Fitting a minibinder to a phospholipid transport protein

How can a small protein cover an oily patch on a few helices while accommodating the serines and charged side chains around it? That is the problem posed by our target, the phospholipid transport system transporter-binding protein from Moraxellaceae. Every structure and binding effect here comes from computation rather than measurement.

The target sequence: MSNVATLTMQNTRLHLGGVVHFDNAEKVCQDGLELLKKSPNPLIVDMQALESSSSVVIAILLRWMRAANQAQQRLCIANMPDKLRAIVRVSGLTDAFSEVD

The starting binder: MSEKQLITKLVFIIFAHLDNEDPENSREKIKELLKKEKEVREAAKKVDKRKLKTKLVNSSMGFIAELDLSEEELEKLRKKFAKLADIIVDVLQ

Modelled complex:
Amino acid sequence: MSNVATLTMQNTRLHLGGVVHFDNAEKVCQDGLELLKKSPNPLIVDMQALESSSSVVIAILLRWMRAANQAQQRLCIANMPDKLRAIVRVSGLTDAFSEVD
Amino acid sequence: MSEKQLITKLVFIIFAHLDNEDPENSREKIKELLKKEKEVREAAKKVDKRKLKTKLVNSSMGFIAELDLSEEELEKLRKKFAKLADIIVDVLQ
């Protein structure tokens, strides 16, 4: 079982996969900020390959969304895991993220 | 580790525990995590305890600043951020 997070730009989507937790969250966040500079608009973050849904991912997504907004891009989420969506709602952030298919 | 880096890491801990209805339920997991984070603990010793709490709350509110949240939603989140920040400061003593 992998304890490694992955970020890859493929098919105009930023694919977030693997395991995101405290030890790697800051690096994942920074790597994504660099990739955003070359990203299409809208930027779609695809989470289909995400193996675990830690609520720290919420902080990463918020940082990416702020960076995208500052560059006049729109950030959308695809394939958000149901567990993470529930965490977003319980955390009081319902409707914070635009979701697409 | 700089103070800015310290604050960011601790804010990530706050967000990792937002899903608990009672922040006190997060205390033991936060204690166990910070036990392993020697650099964080050493950096925290250099920052005034009251100032650290204030910086954690303010920074956490900054993460959600661009969201269109009602006044009620913002206050609920601020209270949760404050409780989690208190727990973090307690554990780091």

The first mutant is F15M, in binder helix 1, where the phenylalanine rests on target A59 and L62. Is it predicted to attach better than the starting design? No, about as before. Methionine reaches the same residues, so a flexible hydrophobic chain apparently substitutes for the ring. The starting design stays.

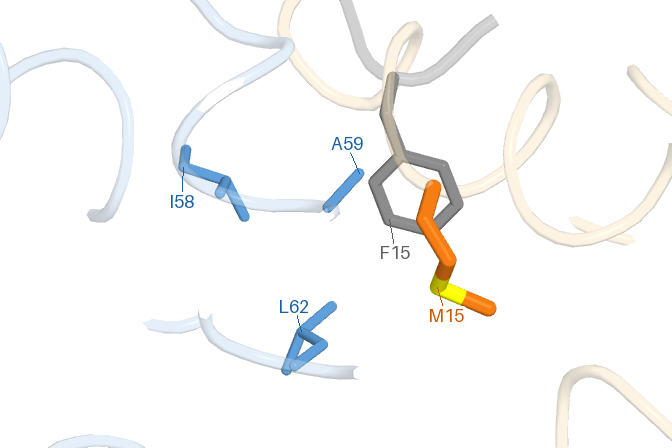
F15M beside target I58, A59 and L62, with the old side chain gray, the new one orange and target residues blue. Only one of the repeated predictions is pictured each time, with dashes for its possible hydrogen bonds; the description keeps to bonds found in a majority of the models.

Binder loop residue E37 touches target F22 and lies near the like-charged D23, while L77, in helix 5, grazes target S91, G92 and L93. Where does E37Y/L77T land relative to the best design so far? On par, by prediction. Tyrosine keeps F22 and hydrogen-bonds to D23, and threonine remains marginal. The seemingly friendlier chemistry brings no net gain, and neither swap is kept.

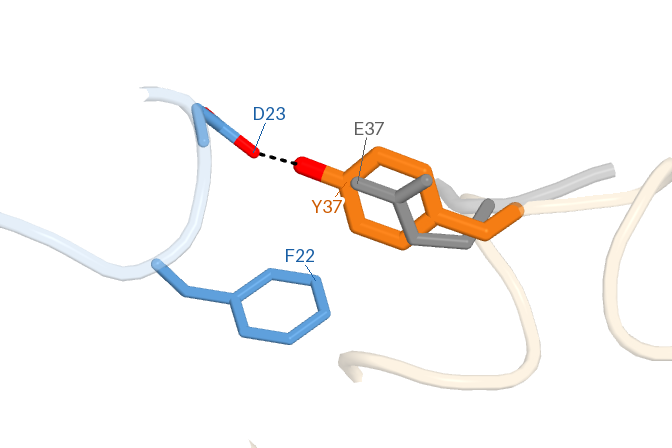
E37Y with target F22 and D23.

Binder loop residue L67 lies against target L62, M65 and A96. Is L67E a predicted upgrade? No, more of a sidegrade. Glutamate finds no lasting partner, but binder I64 gains a backbone hydrogen bond to target R66 and binder D68 meets target A96. The loop may compensate by rearranging. Leucine stays.

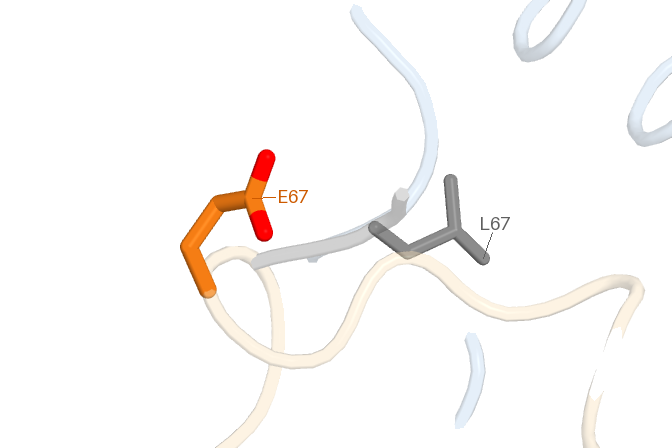
L67E, with the old binder laid onto the new pose and no target residue close enough to draw.

In helix 1, binder A16 makes a backbone hydrogen bond to target S55, and in the following loop D19 touches target I87. Does A16S/D19E cost us any predicted binding? No, it gains binding. The contacts are unchanged, so they do not explain the gain, and neither swap can be credited alone. Both go forward in the new best design.

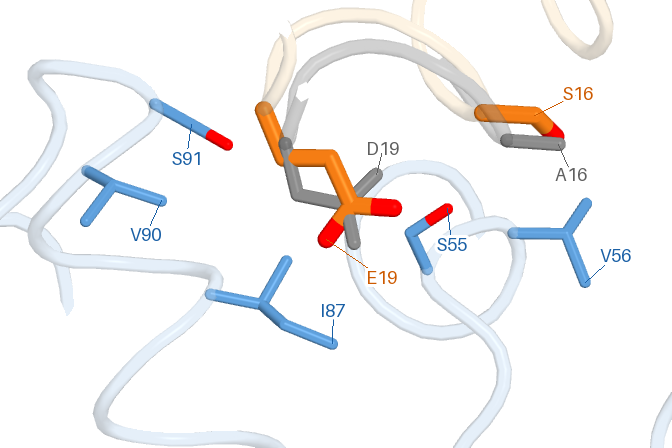
A16S/D19E among target S55, V56, I87, V90 and S91.

Binder loop residue L18 leans on target S91. What is the predicted consequence of L18S for binding? Decline, and a steep one. The mutant cannot be placed reliably on the target. Leucine probably fills a space that small, polar serine leaves empty, or else shapes the loop. We keep it.

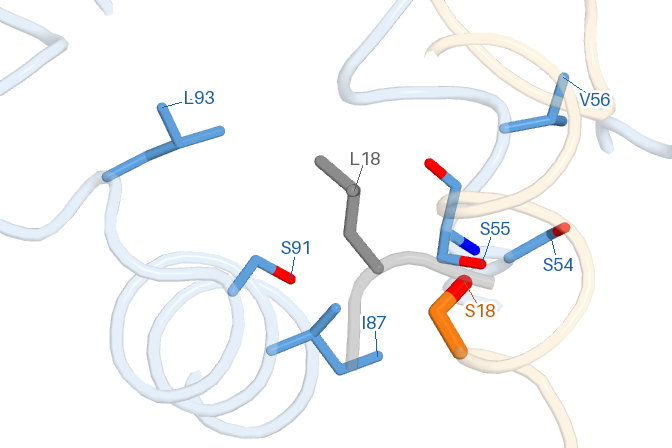
L18S laid onto the earlier design's pose, near target S55, V56, I87, S91 and L93.

Binder S16 holds the backbone hydrogen bond to target S55. If S16K were built, would we expect it to beat the best design so far? Probably not; it would fall short. The bond survives, and binder F15 adds another to S55, so lost contacts are not the explanation. A long, charged chain may fit poorly here. Serine stays.

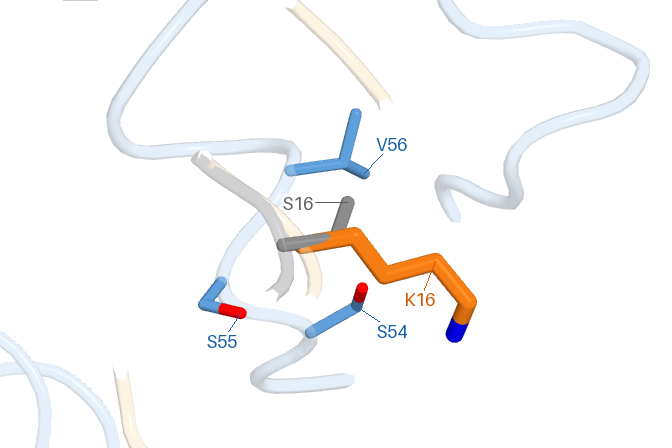
S16K beside target S54, S55 and V56.

Q5, in binder helix 1, only brushes target E26, while binder L67 sits on target L62, M65 and A96. Does Q5K/L67V attach better in the prediction? No, far less well. No dependable binding arrangement emerges, leaving no contacts to interpret and no way to divide the blame. The pair is dropped.

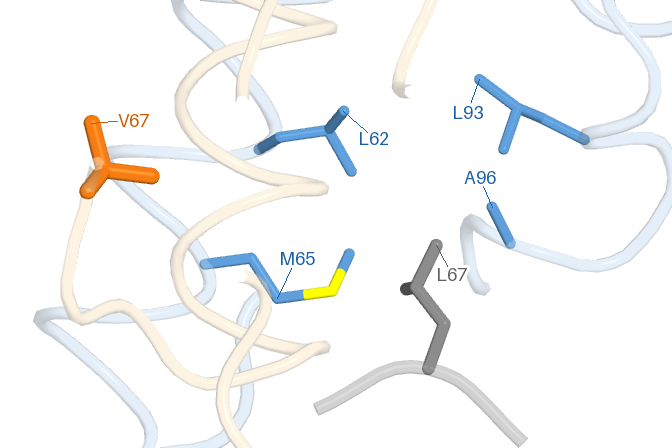
L67V laid onto the earlier design's pose, near target L62, M65, L93 and A96.

Binder F12, in helix 1, spreads across target A25, E26, C29, V56 and A59, and F63, in helix 4, covers target A59 and R63. Where is F12I/F63M predicted to land against the best design so far? Far below it. Methionine preserves its partners, but isoleucine abandons the old patch and touches only target F22. That makes losing the broad ring at 12 the likelier cause, though the swaps are not separated. Both phenylalanines stay.

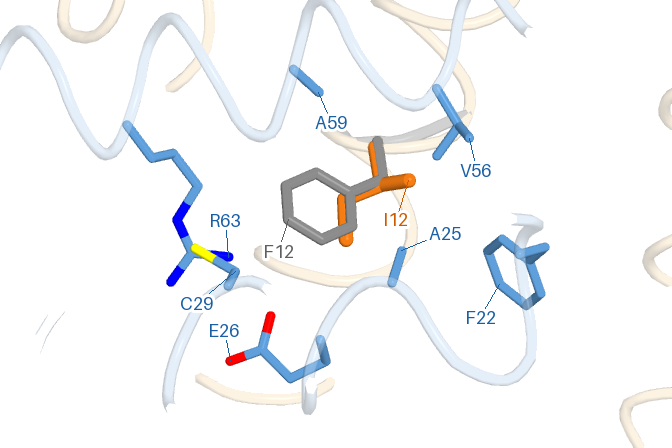
F12I with target F22, A25, E26, C29, V56, A59 and R63.

Along helix 1, binder I13 touches target F22 and S16 bonds to target S55. Is I13V/S16V an upgrade by prediction? No, a sidegrade. V13 still reaches F22, while V16 retains the backbone bond and adds contact with target V56. Position 16 seems to tolerate a compact side chain even without a hydroxyl. Neither swap is adopted.

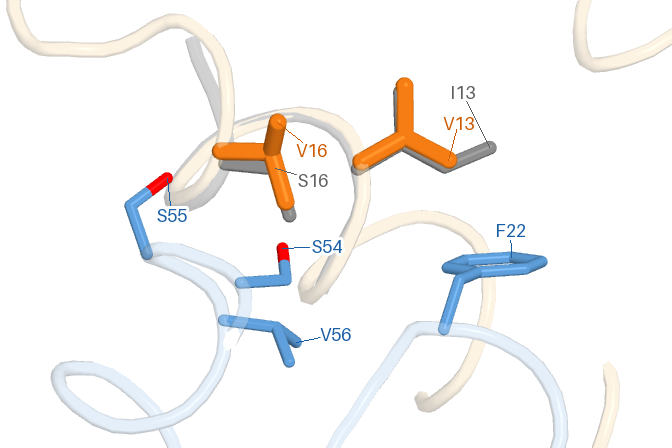
I13V/S16V beside target F22, S54, S55 and V56.

Binder K9, also in helix 1, forms a salt bridge with target E26. Does K9Y cost us anything? Yes, predicted binding is lost. Tyrosine settles against target F22, the salt bridge disappears, and binder E37 loses touch with F22. An aromatic contact appears to be a poor trade for a positive charge on this acidic edge, so lysine remains.

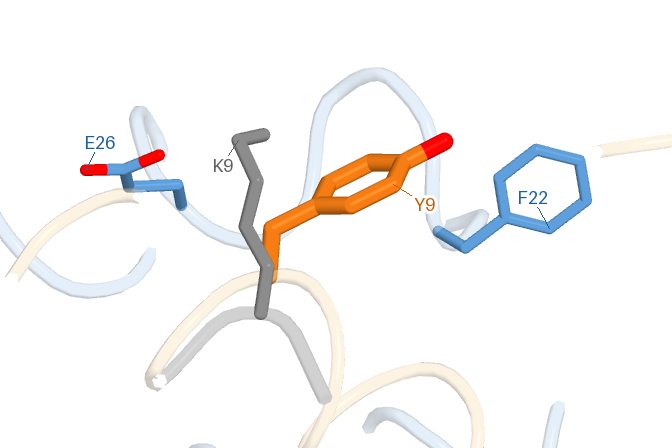
K9Y with target F22 and E26.

In helix 4, binder G62 makes a backbone hydrogen bond to target R66. What, is the predicted effect of G62D on binding? None. Aspartate keeps that bond but forms no salt bridge with the arginine. Opposite charges presumably need the right geometry as well as proximity. Glycine stays.

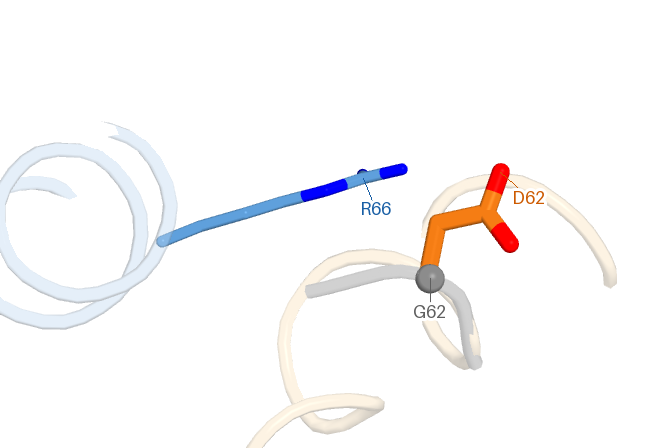
G62D beside target R66.

Binder L18 rests on target S91, and K80, in helix 5, skims target V90. Would L18A/K80W, once built, be expected to beat the best design so far? Probably not; it would fall far short. Its position on the target is uncertain. Tryptophan may contribute, but the resemblance to L18S suggests that shrinking residue 18 is enough to do the damage. Both swaps are discarded.

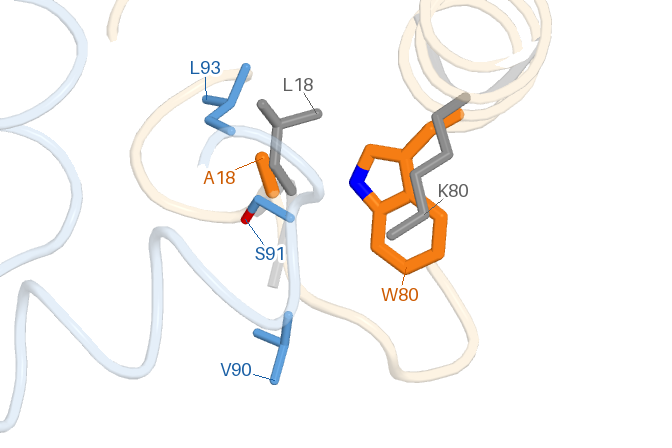
L18A/K80W near target V90, S91 and L93.

Binder L77 makes only glancing contact with target S91, G92 and L93. Is L77F predicted to attach better than before? Yes, it attaches better. The ring lies properly against target G92 and L93, probably bridging a gap that leucine and threonine could not. Glycine, having no side chain, leaves room for a flat ring to approach. L77F joins the best design so far.

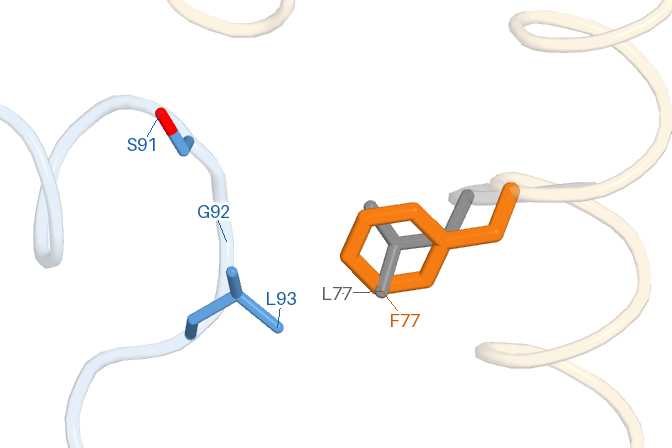
L77F with target S91, G92 and L93.

In the loop after helix 4, binder E66 touches target R66 and N69, and L67 touches target L62, M65 and A96. Where does the prediction place E66D/L67V relative to the best design so far? Above it. Aspartate hydrogen-bonds to target N69, and valine lies against target L93 and A96. The shorter pair may seat the loop more snugly. Since L67V also appeared in a much poorer mutant, its effect may depend on its company. Both swaps are carried forward.

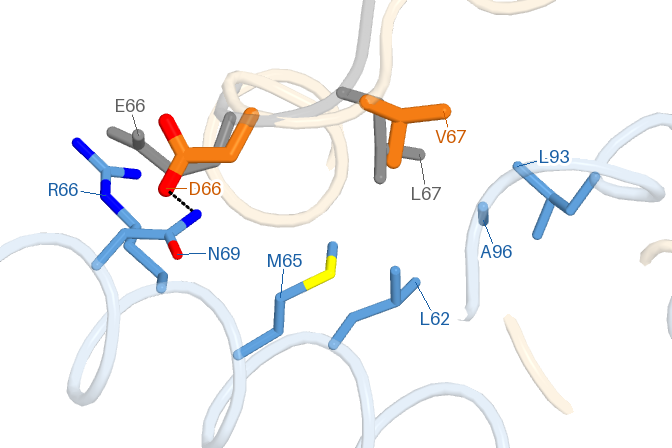
E66D/L67V among target L62, M65, R66, N69, L93 and A96.

Binder F15 covers target A59 and L62, and F63 covers target A59 and R63. Is F15V/F63V a predicted upgrade? No, a downgrade. V15 retains only A59, V63 shifts to L62, and binder F12 loses target C29. Valines are probably too short to cover this helix face, though we cannot say which matters more. The rings stay.

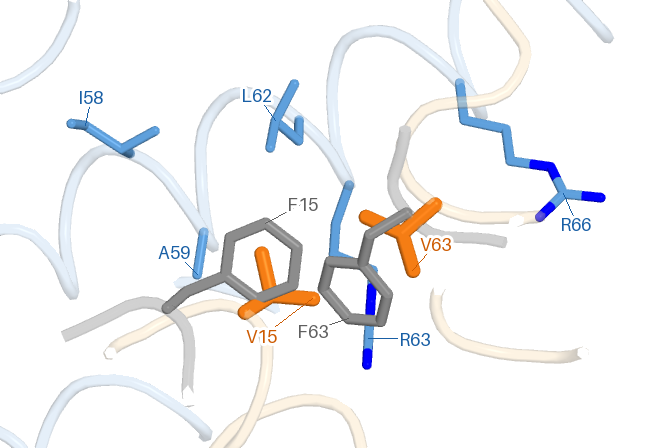
F15V/F63V against target I58, A59, L62, R63 and R66.

Take binder F15 alone, still on target A59 and L62. Does F15W cost any predicted binding? No, it gains binding. Tryptophan keeps those partners, extends to target V56 and I58, and makes backbone hydrogen bonds with S55 and V56. Nearby, binder L18 moves from target S91 to S55, and K9 gives up its salt bridge to target E26. The larger ring likely fills space that phenylalanine, methionine and valine leave open. This becomes the best design so far.

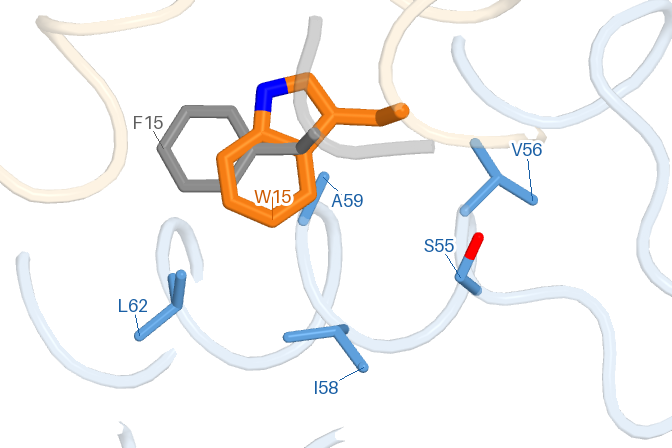
F15W with target S55, V56, I58, A59 and L62.

Binder V67 now touches target A96, and F77 lies on target S91 and L93. What verdict describes the predicted binding consequence of V67D/F77K? Decline. Aspartate has no stable contact, lysine hydrogen-bonds to S91 but loses L93, and binder D66 loses a salt bridge to target R66. Since an acid at 67 was tolerated earlier, removing the ring at 77 is the stronger suspect, although the surroundings have changed. Neither swap is kept.

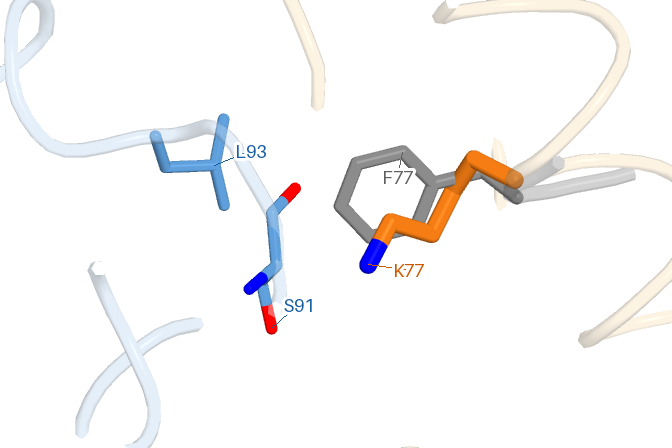
F77K beside target S91 and L93.

Binder S16 bonds to target S55, and E37 sits near the like-charged target D23. If S16M/E37I were built, would we expect it to beat the best design so far? Probably not; it would fall far short. Both new side chains touch target F22, the bond from 16 to S55 vanishes, and binder W15 loses its hold on target V56. As with lysine, a long chain at 16 may disturb the fit, though isoleucine could share the blame. The pair is dropped.

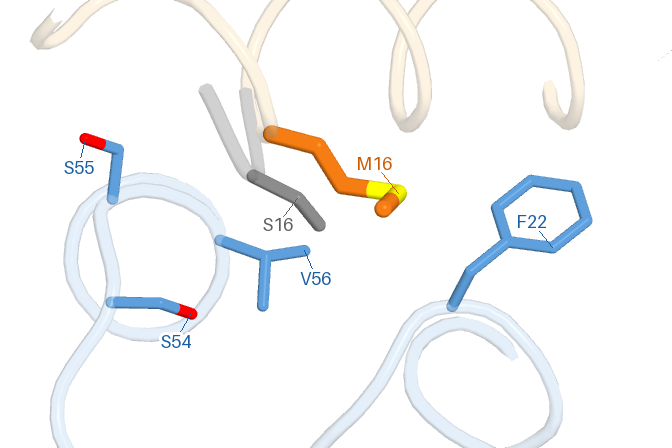
S16M among target F22, S54, S55 and V56.

The best design overall therefore carries F15W/A16S/D19E/E66D/L67V/L77F. It is predicted to bind far better than the start, with a confidently modelled interface.

The final sequence: MSEKQLITKLVFIIWSHLENEDPENSREKIKELLKKEKEVREAAKKVDKRKLKTKLVNSSMGFIADVDLSEEELEKFRKKFAKLADIIVDVLQ

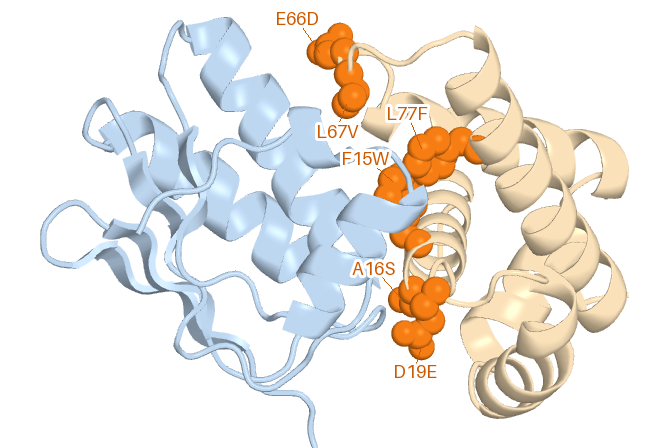
The whole final complex, with the target pale blue, the binder pale orange and the side chains that differ from the start as orange spheres.

So what does this target want? The predictions favor large aromatic side chains at the center: binder F12 across target F22, A25, E26, V56 and A59, and W15 over target V56, I58, A59 and L62. Binder F63 covers target A59 and R63, though its need for a ring was never tested alone. They also favor phenylalanine at binder 77 against target L93, leucine at 18, and a compact residue at 16 beside target S55.

Around the rim, the favored design pairs opposite charges: binder K9 with target D23, E19 with target K83, and D66 with target R66, while the adjoining binder V67 rests on target A96. The predictions argue against shrinking binder 12, 15 or 18, putting a long chain at 16, or trading the charge at 9 for a ring. They also warn against replacing the hydrophobic pair at 67 and 77 with charges.